Student: The target is a DUF4404 family protein from Chloroflexota, and the binder is a nanobody; residues are numbered straight along each chain.

Target sequence: MADYKTLLQQLEGDLSKLAAASLDEDSRELVEGMREDIQDVLSSEAVPGFFSQRLSFFAMEFEADHPQLTALANQVINALSNMGI

Starting nanobody: QVQLVESGGGPVEAGGSLRLSCAASGRAAGLLAMAWFRQAPGKEREFLSVLNRLDNSISIADSVKGRFTMSRDPAKITVYLQMNGLKPEDTAVYYCAAAKNFDEDRASSPSFYDDWGQGTQVTVSS

Computed backbone of the complex, before any changes:
């Protein structure tokens, strides 16, 4: 199984591409906020206690328009759950 | 970065109703908790209600349950507090508050919230 860091790097990459596209202001903020959260986790190698909650909110908000992004976010949530987070 | 603006306060006679609004702007899309508090003169801020934006659930303090209800605008980052059966004891400044995360155990504590509005005065006369 891909570890959570690999999945986070994939998600950050896909979010970077989405941030360069045309987004409404709320969606852009959610994308940029999630990118910041991911970058913090990758640089610190520590997962904050609320991180899965924020991923879940992100997945819910983007499910209709970007189902491949939400699928990747859910894979991260599952990987973190397997680690006891 | 987040601005919260309350509106809808004012004078009202006992038994009357008011509907407060709180509009969030700026970097508000990622806020997971939005709450109402109030503060009467000389008292600490009192929790009234909170919206969990992850599942859209609402919790209301027992002290106002049955008289106050909270709701949200489905299209905007805006919450409402409908206040019915108002009493002079409800006279207070009413505050909107928001946080990036939701925590059921901490949601009733003012210290949990990162962002606060300036408040709107509700004055209930007898």
């Amino acid at each position: 199984m891909a570890d959570y860091k690999t999945l986070l790097q994939q998600l950050e990459g896909d979010l970077s591409k989405l941030a360069a596209a045309s987004l409404d202001e709320d969606s852009r903020e959610l994308v940029e906020g999630m990118r910041e959260d991911i970058q913090d986790v990758l640089s610190s190698e520590a997962v904050p206690g609320f991180f899965s909650q924020r991923l879940s909110f992100f997945a819910m908000e983007f499910e209709a328009d970007h189902p491949q992004l939400t699928a990747l976010a859910n894979q991260v949530i599952n990987a973190l759950s397997n680690m006891g987070i | 970065q987040v601005q919260l603006v309350e509106s809808g306060g004012g004078p009202v006679e006992a038994g009357g109703s008011l509907r407060l609004s709180c509009a969030a702007s700026g970097r508000a899309a990622g806020l997971l908790a939005m709450a109402w508090f109030r503060q009467a003169p000389g008292k600490e801020r009192e929790f009234l209600s909170v919206l969990n934006r992850l599942d859209n659930s609402i919790s209301i303090a027992d002290s106002v349950k049955g008289r106050f209800t909270m709701s949200r605008d489905p299209a905007k980052i805006t919450v409402y507090l409908q206040m019915n059966g108002l009493k002079p004891e409800d006279t207070a400044v009413y505050y909107c508050a928001a946080a990036k995360n939701f925590d059921e155990d901490r949601a009733s504590s003012p210290s949990f919230y990162d962002d606060w509005g300036q408040g709107t005065q509700v004055t209930v006369s007898s």

The structures are computed models, and each verdict on binding is a prediction drawn from a score of the modelled interface, not a measurement. The first mutant is N101->R + F102->Y, both in the binder's CDR3. What do the old residues touch, and what happens?

Tutor: The binder's N101 rests against F50, in a loop of the target, and F102 uses its backbone to hydrogen-bond the target's Q53. The mutant ranks higher than the start and becomes the current lead, so R101 and Y102 carry forward. R101 still sits against F50, and Y102 keeps the backbone bond. Arginine's longer side chain may cover F50 better, but the swaps came together, so neither can claim the gain.

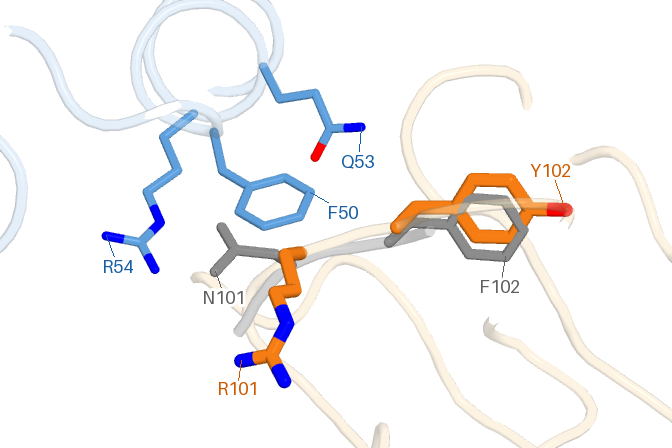
Close-up of N101->R + F102->Y near the target's F50, Q53 and R54, with the old side chains gray, the new ones orange and the target's residues blue. Each close-up shows one of several predicted models, with close polar atoms joined by dashes; the text counts only contacts that most of the models share.

Student: Next is A28->L + R101->Q, one swap in CDR1 and one in CDR3.

Tutor: In the current lead, the binder's A28 has no steady contact with the target, while R101 lies against the target's F50. Predicted affinity decreases sharply, and the lead stays. The model finds no reliable placement for this mutant, so its new contacts can't be read. Glutamine is shorter than arginine and uncharged, which may hurt at F50, though leucine at 28 could equally be to blame.

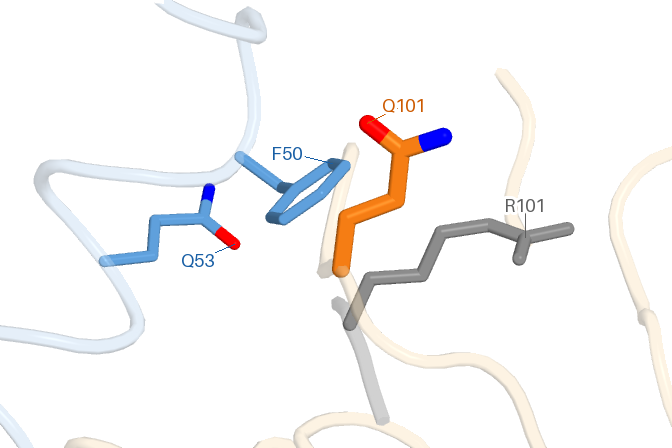
Close-up of R101->Q near the target's F50 and Q53.

Student: What about R101->M + R106->Y, both in CDR3?

Tutor: R101 covers the target's F50, and the binder's R106 only grazes that same residue. By the score this mutant is far inferior to the lead, which is kept. Again the modelled pose is too uncertain to interpret. Both swaps remove a positive charge, a plausible cost on a target surface rich in acidic residues.

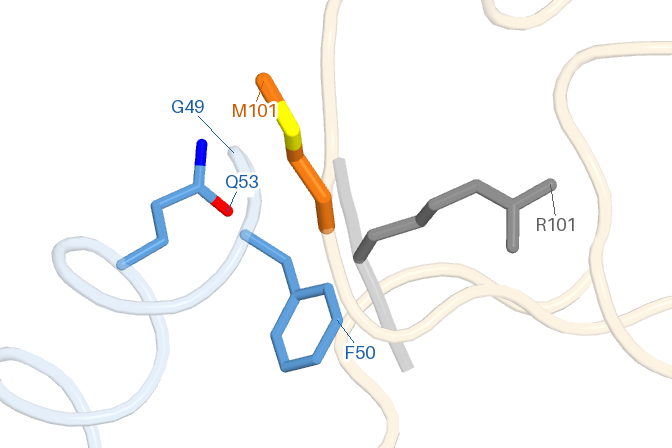
Close-up of R101->M near the target's G49, F50 and Q53.

Student: Now L32->S + R101->T, in CDR1 and CDR3.

Tutor: The binder's L32 nestles against Q53, R54 and F57 on a target helix, and R101 is still on F50. The mutant is predicted to bind much more weakly, so nothing carries forward. No trustworthy pose comes with it. Both new side chains are smaller, and serine is also polar, so lost greasy contact with F57 is a likely part of the problem.

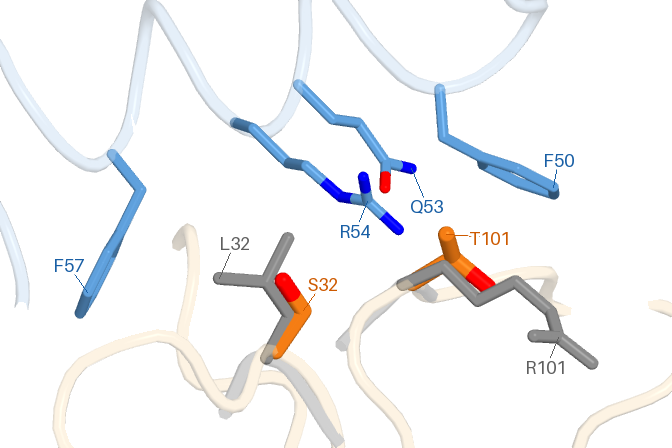
Close-up of L32->S + R101->T, laid onto the earlier design's pose, near the target's F50, Q53, R54 and F57.

Student: Then R27->L + K100->Q, again in CDR1 and CDR3?

Tutor: The binder's R27 lies along the target's E29 and forms a salt bridge with E36, both on helices. K100 makes a backbone hydrogen bond to the target's R54. This is a much poorer predicted binder, and the lead holds. L27 scarcely reaches E29 and has no salt bridge, while Q100 still hydrogen-bonds to R54. Leucine cannot pair with an acid, so the lost charge at 27 is a reasonable suspect, though not an isolated one.

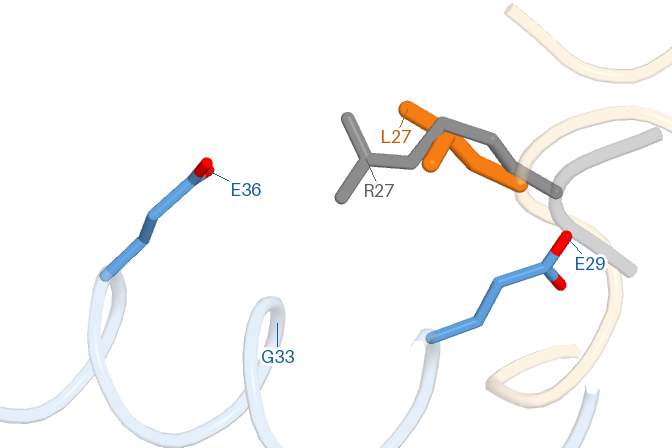
Close-up of R27->L near the target's E29, G33 and E36.

Student: Suppose the charge stays: R27->K + A29->R, both in CDR1.

Tutor: R27 has the contacts just described, and the binder's A29 fits against D26, E29 and L30 of the target. The mutant ranks lower, though the drop is plain rather than drastic, and the lead is unchanged. K27 stays on E29 and pairs with it instead of E36. R29 touches D26 and L30 and gains a salt bridge with the target's E61. So an added salt bridge doesn't guarantee a better score, and the contacts don't show which swap costs more.

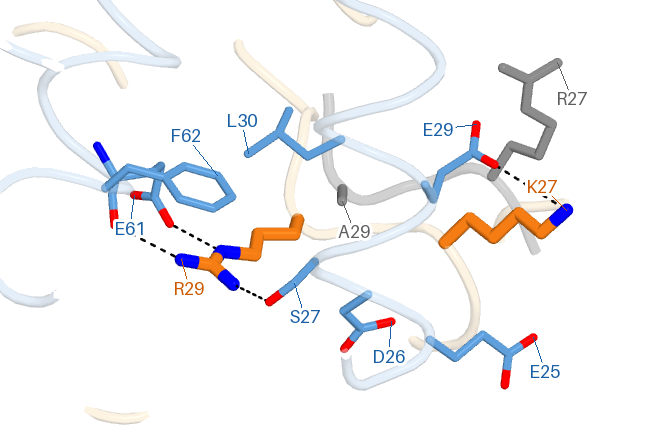
Close-up of R27->K + A29->R near the target's E25, D26, S27, E29, L30, E61 and F62.

Student: Next, A29->P + K100->R.

Tutor: A29 has that small patch of D26, E29 and L30, and K100 has its backbone bond to the target's R54. Predicted affinity increases, so P29 and R100 join the current lead. P29 keeps all three of the alanine's contacts. R100 keeps the backbone bond, packs on R54 and adds a salt bridge with the target's D37, despite sitting near the like charge of R54. That new pairing of opposite charges may well help, but proline's share is unknown.

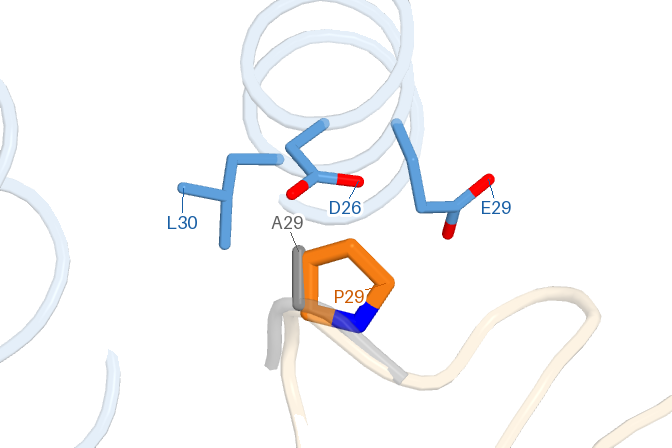
Close-up of A29->P near the target's D26, E29 and L30.

Student: Now G30->L + S108->P, in CDR1 and CDR3.

Tutor: The binder's G30 just brushes the target's L30, and S108 has no steady contact with the target. The mutant is inferior by a wide margin, and the lead remains. Its pose is not dependable. Proline restricts the backbone, which could disturb CDR3, but this pair alone can't separate that from the effect of leucine at 30.

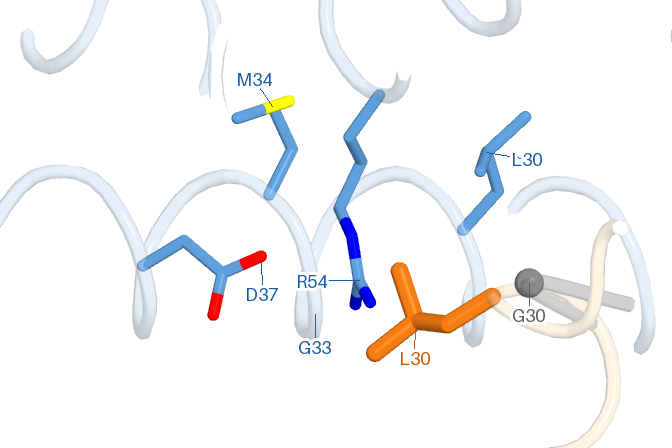
Close-up of G30->L near the target's L30, G33, M34, D37 and R54.

Student: And L32->F + F112->Y?

Tutor: L32 now packs on the target's Q53 and F57, and the binder's F112, in CDR3, makes only slight contact with F50. Predicted binding weakens greatly, and neither swap is kept. The model can't settle on a placement. Phenylalanine is greasy like leucine but bulkier, so size may matter at 32 as well as polarity.

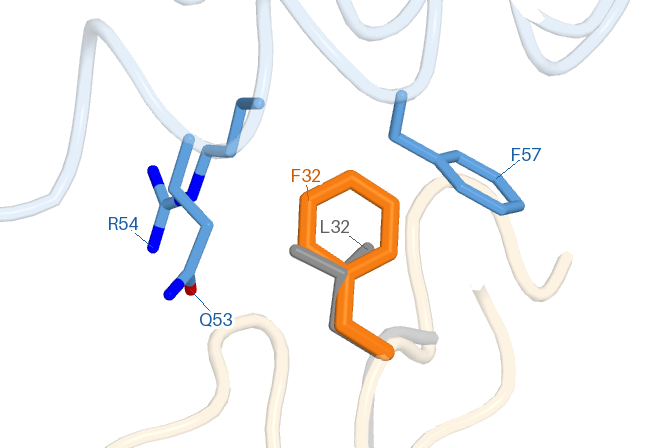
Close-up of L32->F, laid onto the earlier design's pose, near the target's Q53, R54 and F57.

Student: How does P29->F + R100->D fare?

Tutor: P29 sits against the target's D26, E29 and L30, while R100 pairs with D37 and bonds to R54 through its backbone. This mutant ranks far lower, and the lead stands. No clear pose emerges. Aspartate reverses the charge facing D37, so repulsion could replace attraction, though the bulky phenylalanine may also do harm.

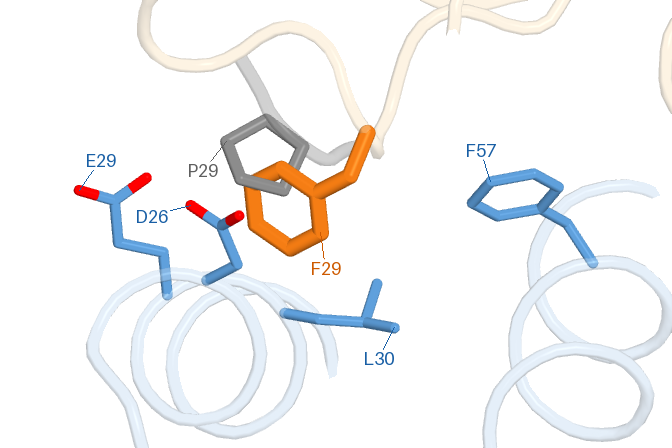
Close-up of P29->F near the target's D26, E29, L30 and F57.

Student: R27->H + R53->T brings in CDR2.

Tutor: R27 now forms salt bridges with both E29 and E36 of the target, and the binder's R53 lies against F57. The result is a far poorer predicted binder, so both arginines stay. The contacts are again unreadable. Histidine is shorter than arginine and mostly uncharged at neutral pH, and threonine offers less surface to F57; either loss could contribute.

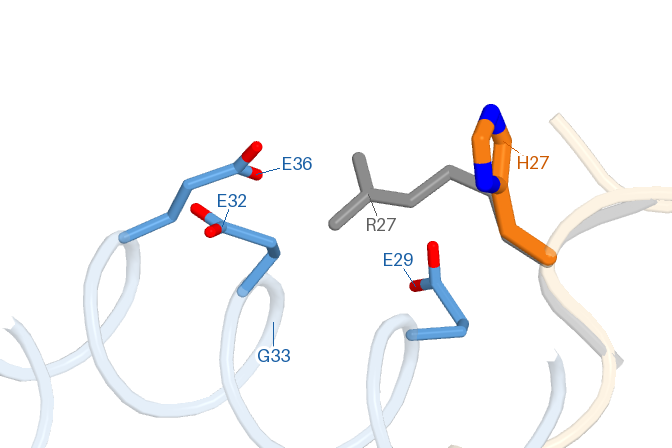
Close-up of R27->H, laid onto the earlier design's pose, near the target's E29, E32, G33 and E36.

Student: What of R100->K + R101->Y?

Tutor: R100 has its salt bridge with D37 and its contacts with R54, and R101 covers F50. Predicted affinity falls steeply, and the lead is kept. K100 holds the backbone bond to R54 and touches F50, but loses the salt bridge. Y101 still packs on F50, and the binder's G30 gains a backbone bond to R54. Losing the D37 pairing is the clearest change, so it may explain part of the fall.

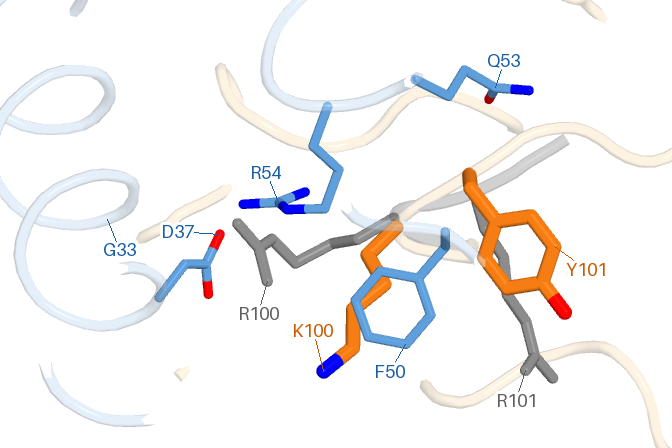
Close-up of R100->K + R101->Y near the target's G33, D37, F50, Q53 and R54.

Student: Next, L31->F + L32->V, neighbours in CDR1.

Tutor: The binder's L31 barely meets the target's F57, whereas L32 packs on both Q53 and F57. The mutant is predicted to bind far more weakly, and the lead doesn't change. Its pose can't be trusted. Valine is greasy but shorter than leucine, so it may fill the space by F57 less well; the larger residue at 31 is another possible cause.

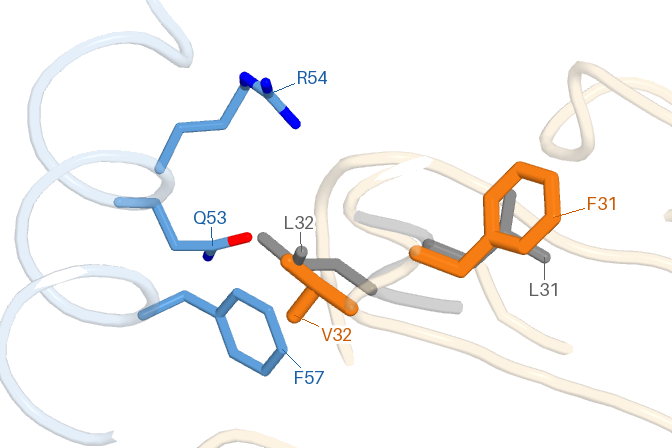
Close-up of L31->F + L32->V near the target's Q53, R54 and F57.

Student: G30->L returns, now with L31->I.

Tutor: G30 only brushes the target's L30, and L31 only brushes F57. By the score this mutant is superior, so L30 and I31 enter the current lead. The binder's L30 now packs on the target's L30 and G33, while I31 touches F57 as lightly as before. Greasy contact between the two leucines is the likely benefit. It also means G30->L can be tolerated, which throws more suspicion on S108->P in the earlier pair.

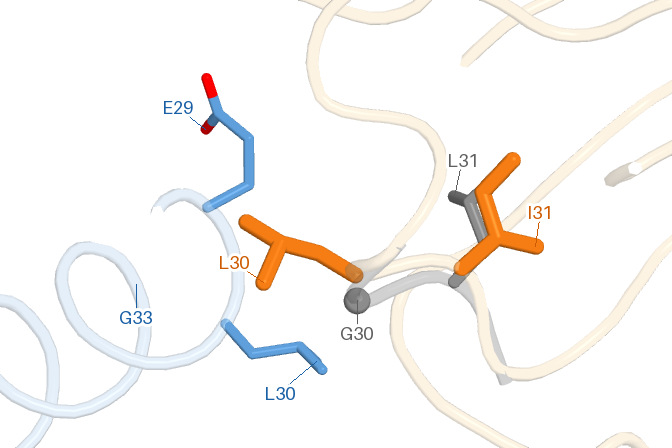
Close-up of G30->L + L31->I near the target's E29, L30 and G33.

Student: And P29->S + L32->K?

Tutor: P29 holds its patch of D26, E29 and L30, and L32 packs on Q53 and F57. Predicted affinity decreases by a large amount, and the lead survives. There is no firm pose to read. Lysine puts a charge where leucine met F57's greasy ring, a probable mismatch, though serine at 29 isn't cleared.

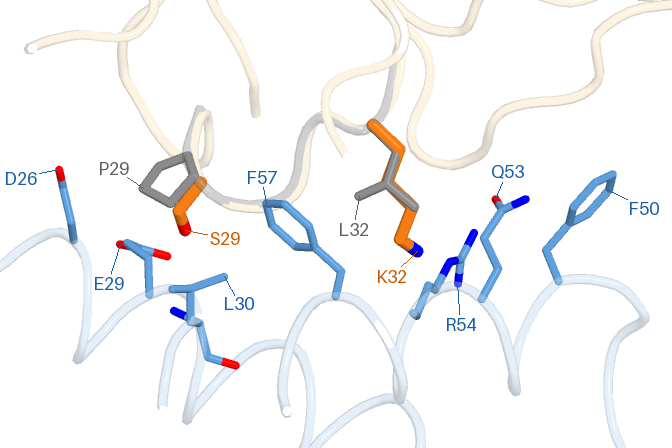
Close-up of P29->S + L32->K, laid onto the earlier design's pose, near the target's D26, E29, L30, F50, Q53, R54 and F57.

Student: Now R101->Y + D103->Y, both in CDR3.

Tutor: R101 and the binder's D103 both pack on the target's F50. The mutant ranks much lower, so neither tyrosine is kept. Y101 contacts F50 and R54, but Y103 touches G49, F50 and Q53 only lightly, while the binder's L30 gains a backbone bond to R54. Two bulky rings may crowd this spot, but the contacts alone don't account for so large a drop.

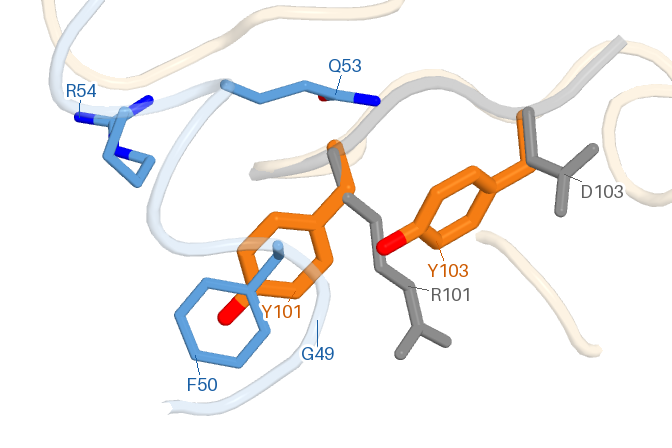
Close-up of R101->Y + D103->Y near the target's G49, F50, Q53 and R54.

Student: Then P29->A + L30->G, which puts the starting residues back at both positions.

Tutor: P29 touches D26, E29 and L30 of the target, and the binder's L30 packs on L30 and G33. This is a much poorer predicted binder, and the lead stays as it was. A29 loses E29, and G30 hardly meets the target's L30. Less greasy surface on this helix is the likely reason, with the two swaps' shares unresolved.

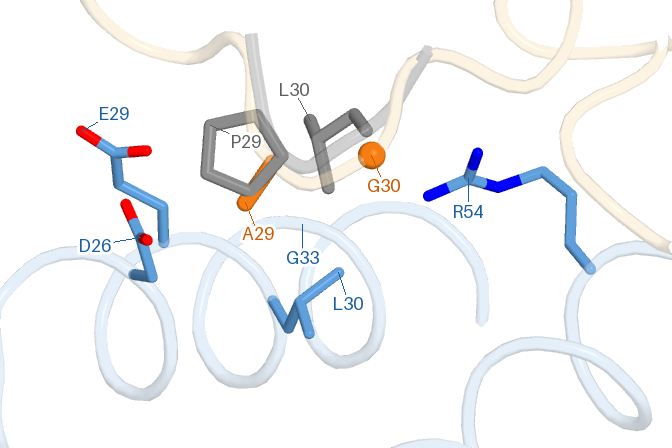
Close-up of P29->A + L30->G near the target's D26, E29, L30, G33 and R54.

Student: So which design is best overall?

Tutor: The lead that came out of G30->L + L31->I. It differs from the start by A29->P, G30->L, L31->I, K100->R, N101->R and F102->Y, and it ranks far higher.

Best design: QVQLVESGGGPVEAGGSLRLSCAASGRAPLILAMAWFRQAPGKEREFLSVLNRLDNSISIADSVKGRFTMSRDPAKITVYLQMNGLKPEDTAVYYCAAARRYDEDRASSPSFYDDWGQGTQVTVSS

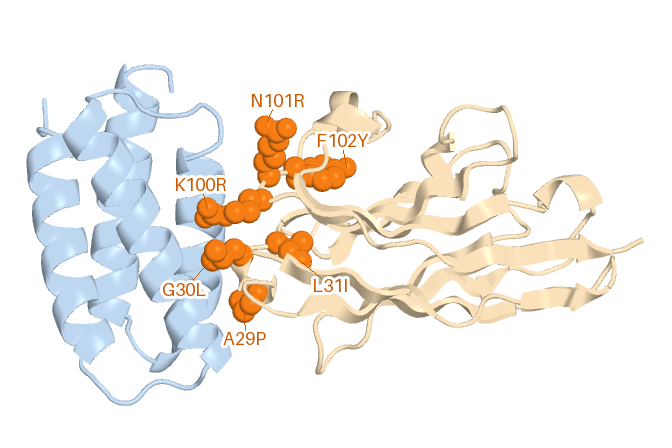
The whole final complex, with the target pale blue, the binder pale orange and the side chains that differ from the start shown as orange spheres.

Student: What does this target want from a binder?

Tutor: The predictions favor positive charge facing the target's acidic helices. Arginine at 27 meets E29 and E36; leucine, lysine and histidine there all came in lower-ranked pairs, lysine's with the smaller drop. Arginine at 100 meets D37, and the pairs that replaced it with lysine or aspartate did far worse.

Beside these charges, the predictions favor compact, greasy side chains: proline at 29, against D26, E29 and L30, and leucine at 30, against L30 and G33. At 32, leucine suits Q53 and F57; serine, phenylalanine, valine and lysine all appeared in much weaker pairs.

Around F50, keep arginine at 101, since glutamine, methionine, threonine and tyrosine all came in far poorer pairs, and keep D103 beside it. Y102's backbone bond to Q53 and the contacts of R53 and L54 with F57 complete the interface. Avoid losing positive charge at 27 or 100, placing polar or charged groups at 32, and probably proline at 108. Most swaps were tested in pairs, so treat each single-position lesson as a strong hint, not a proof.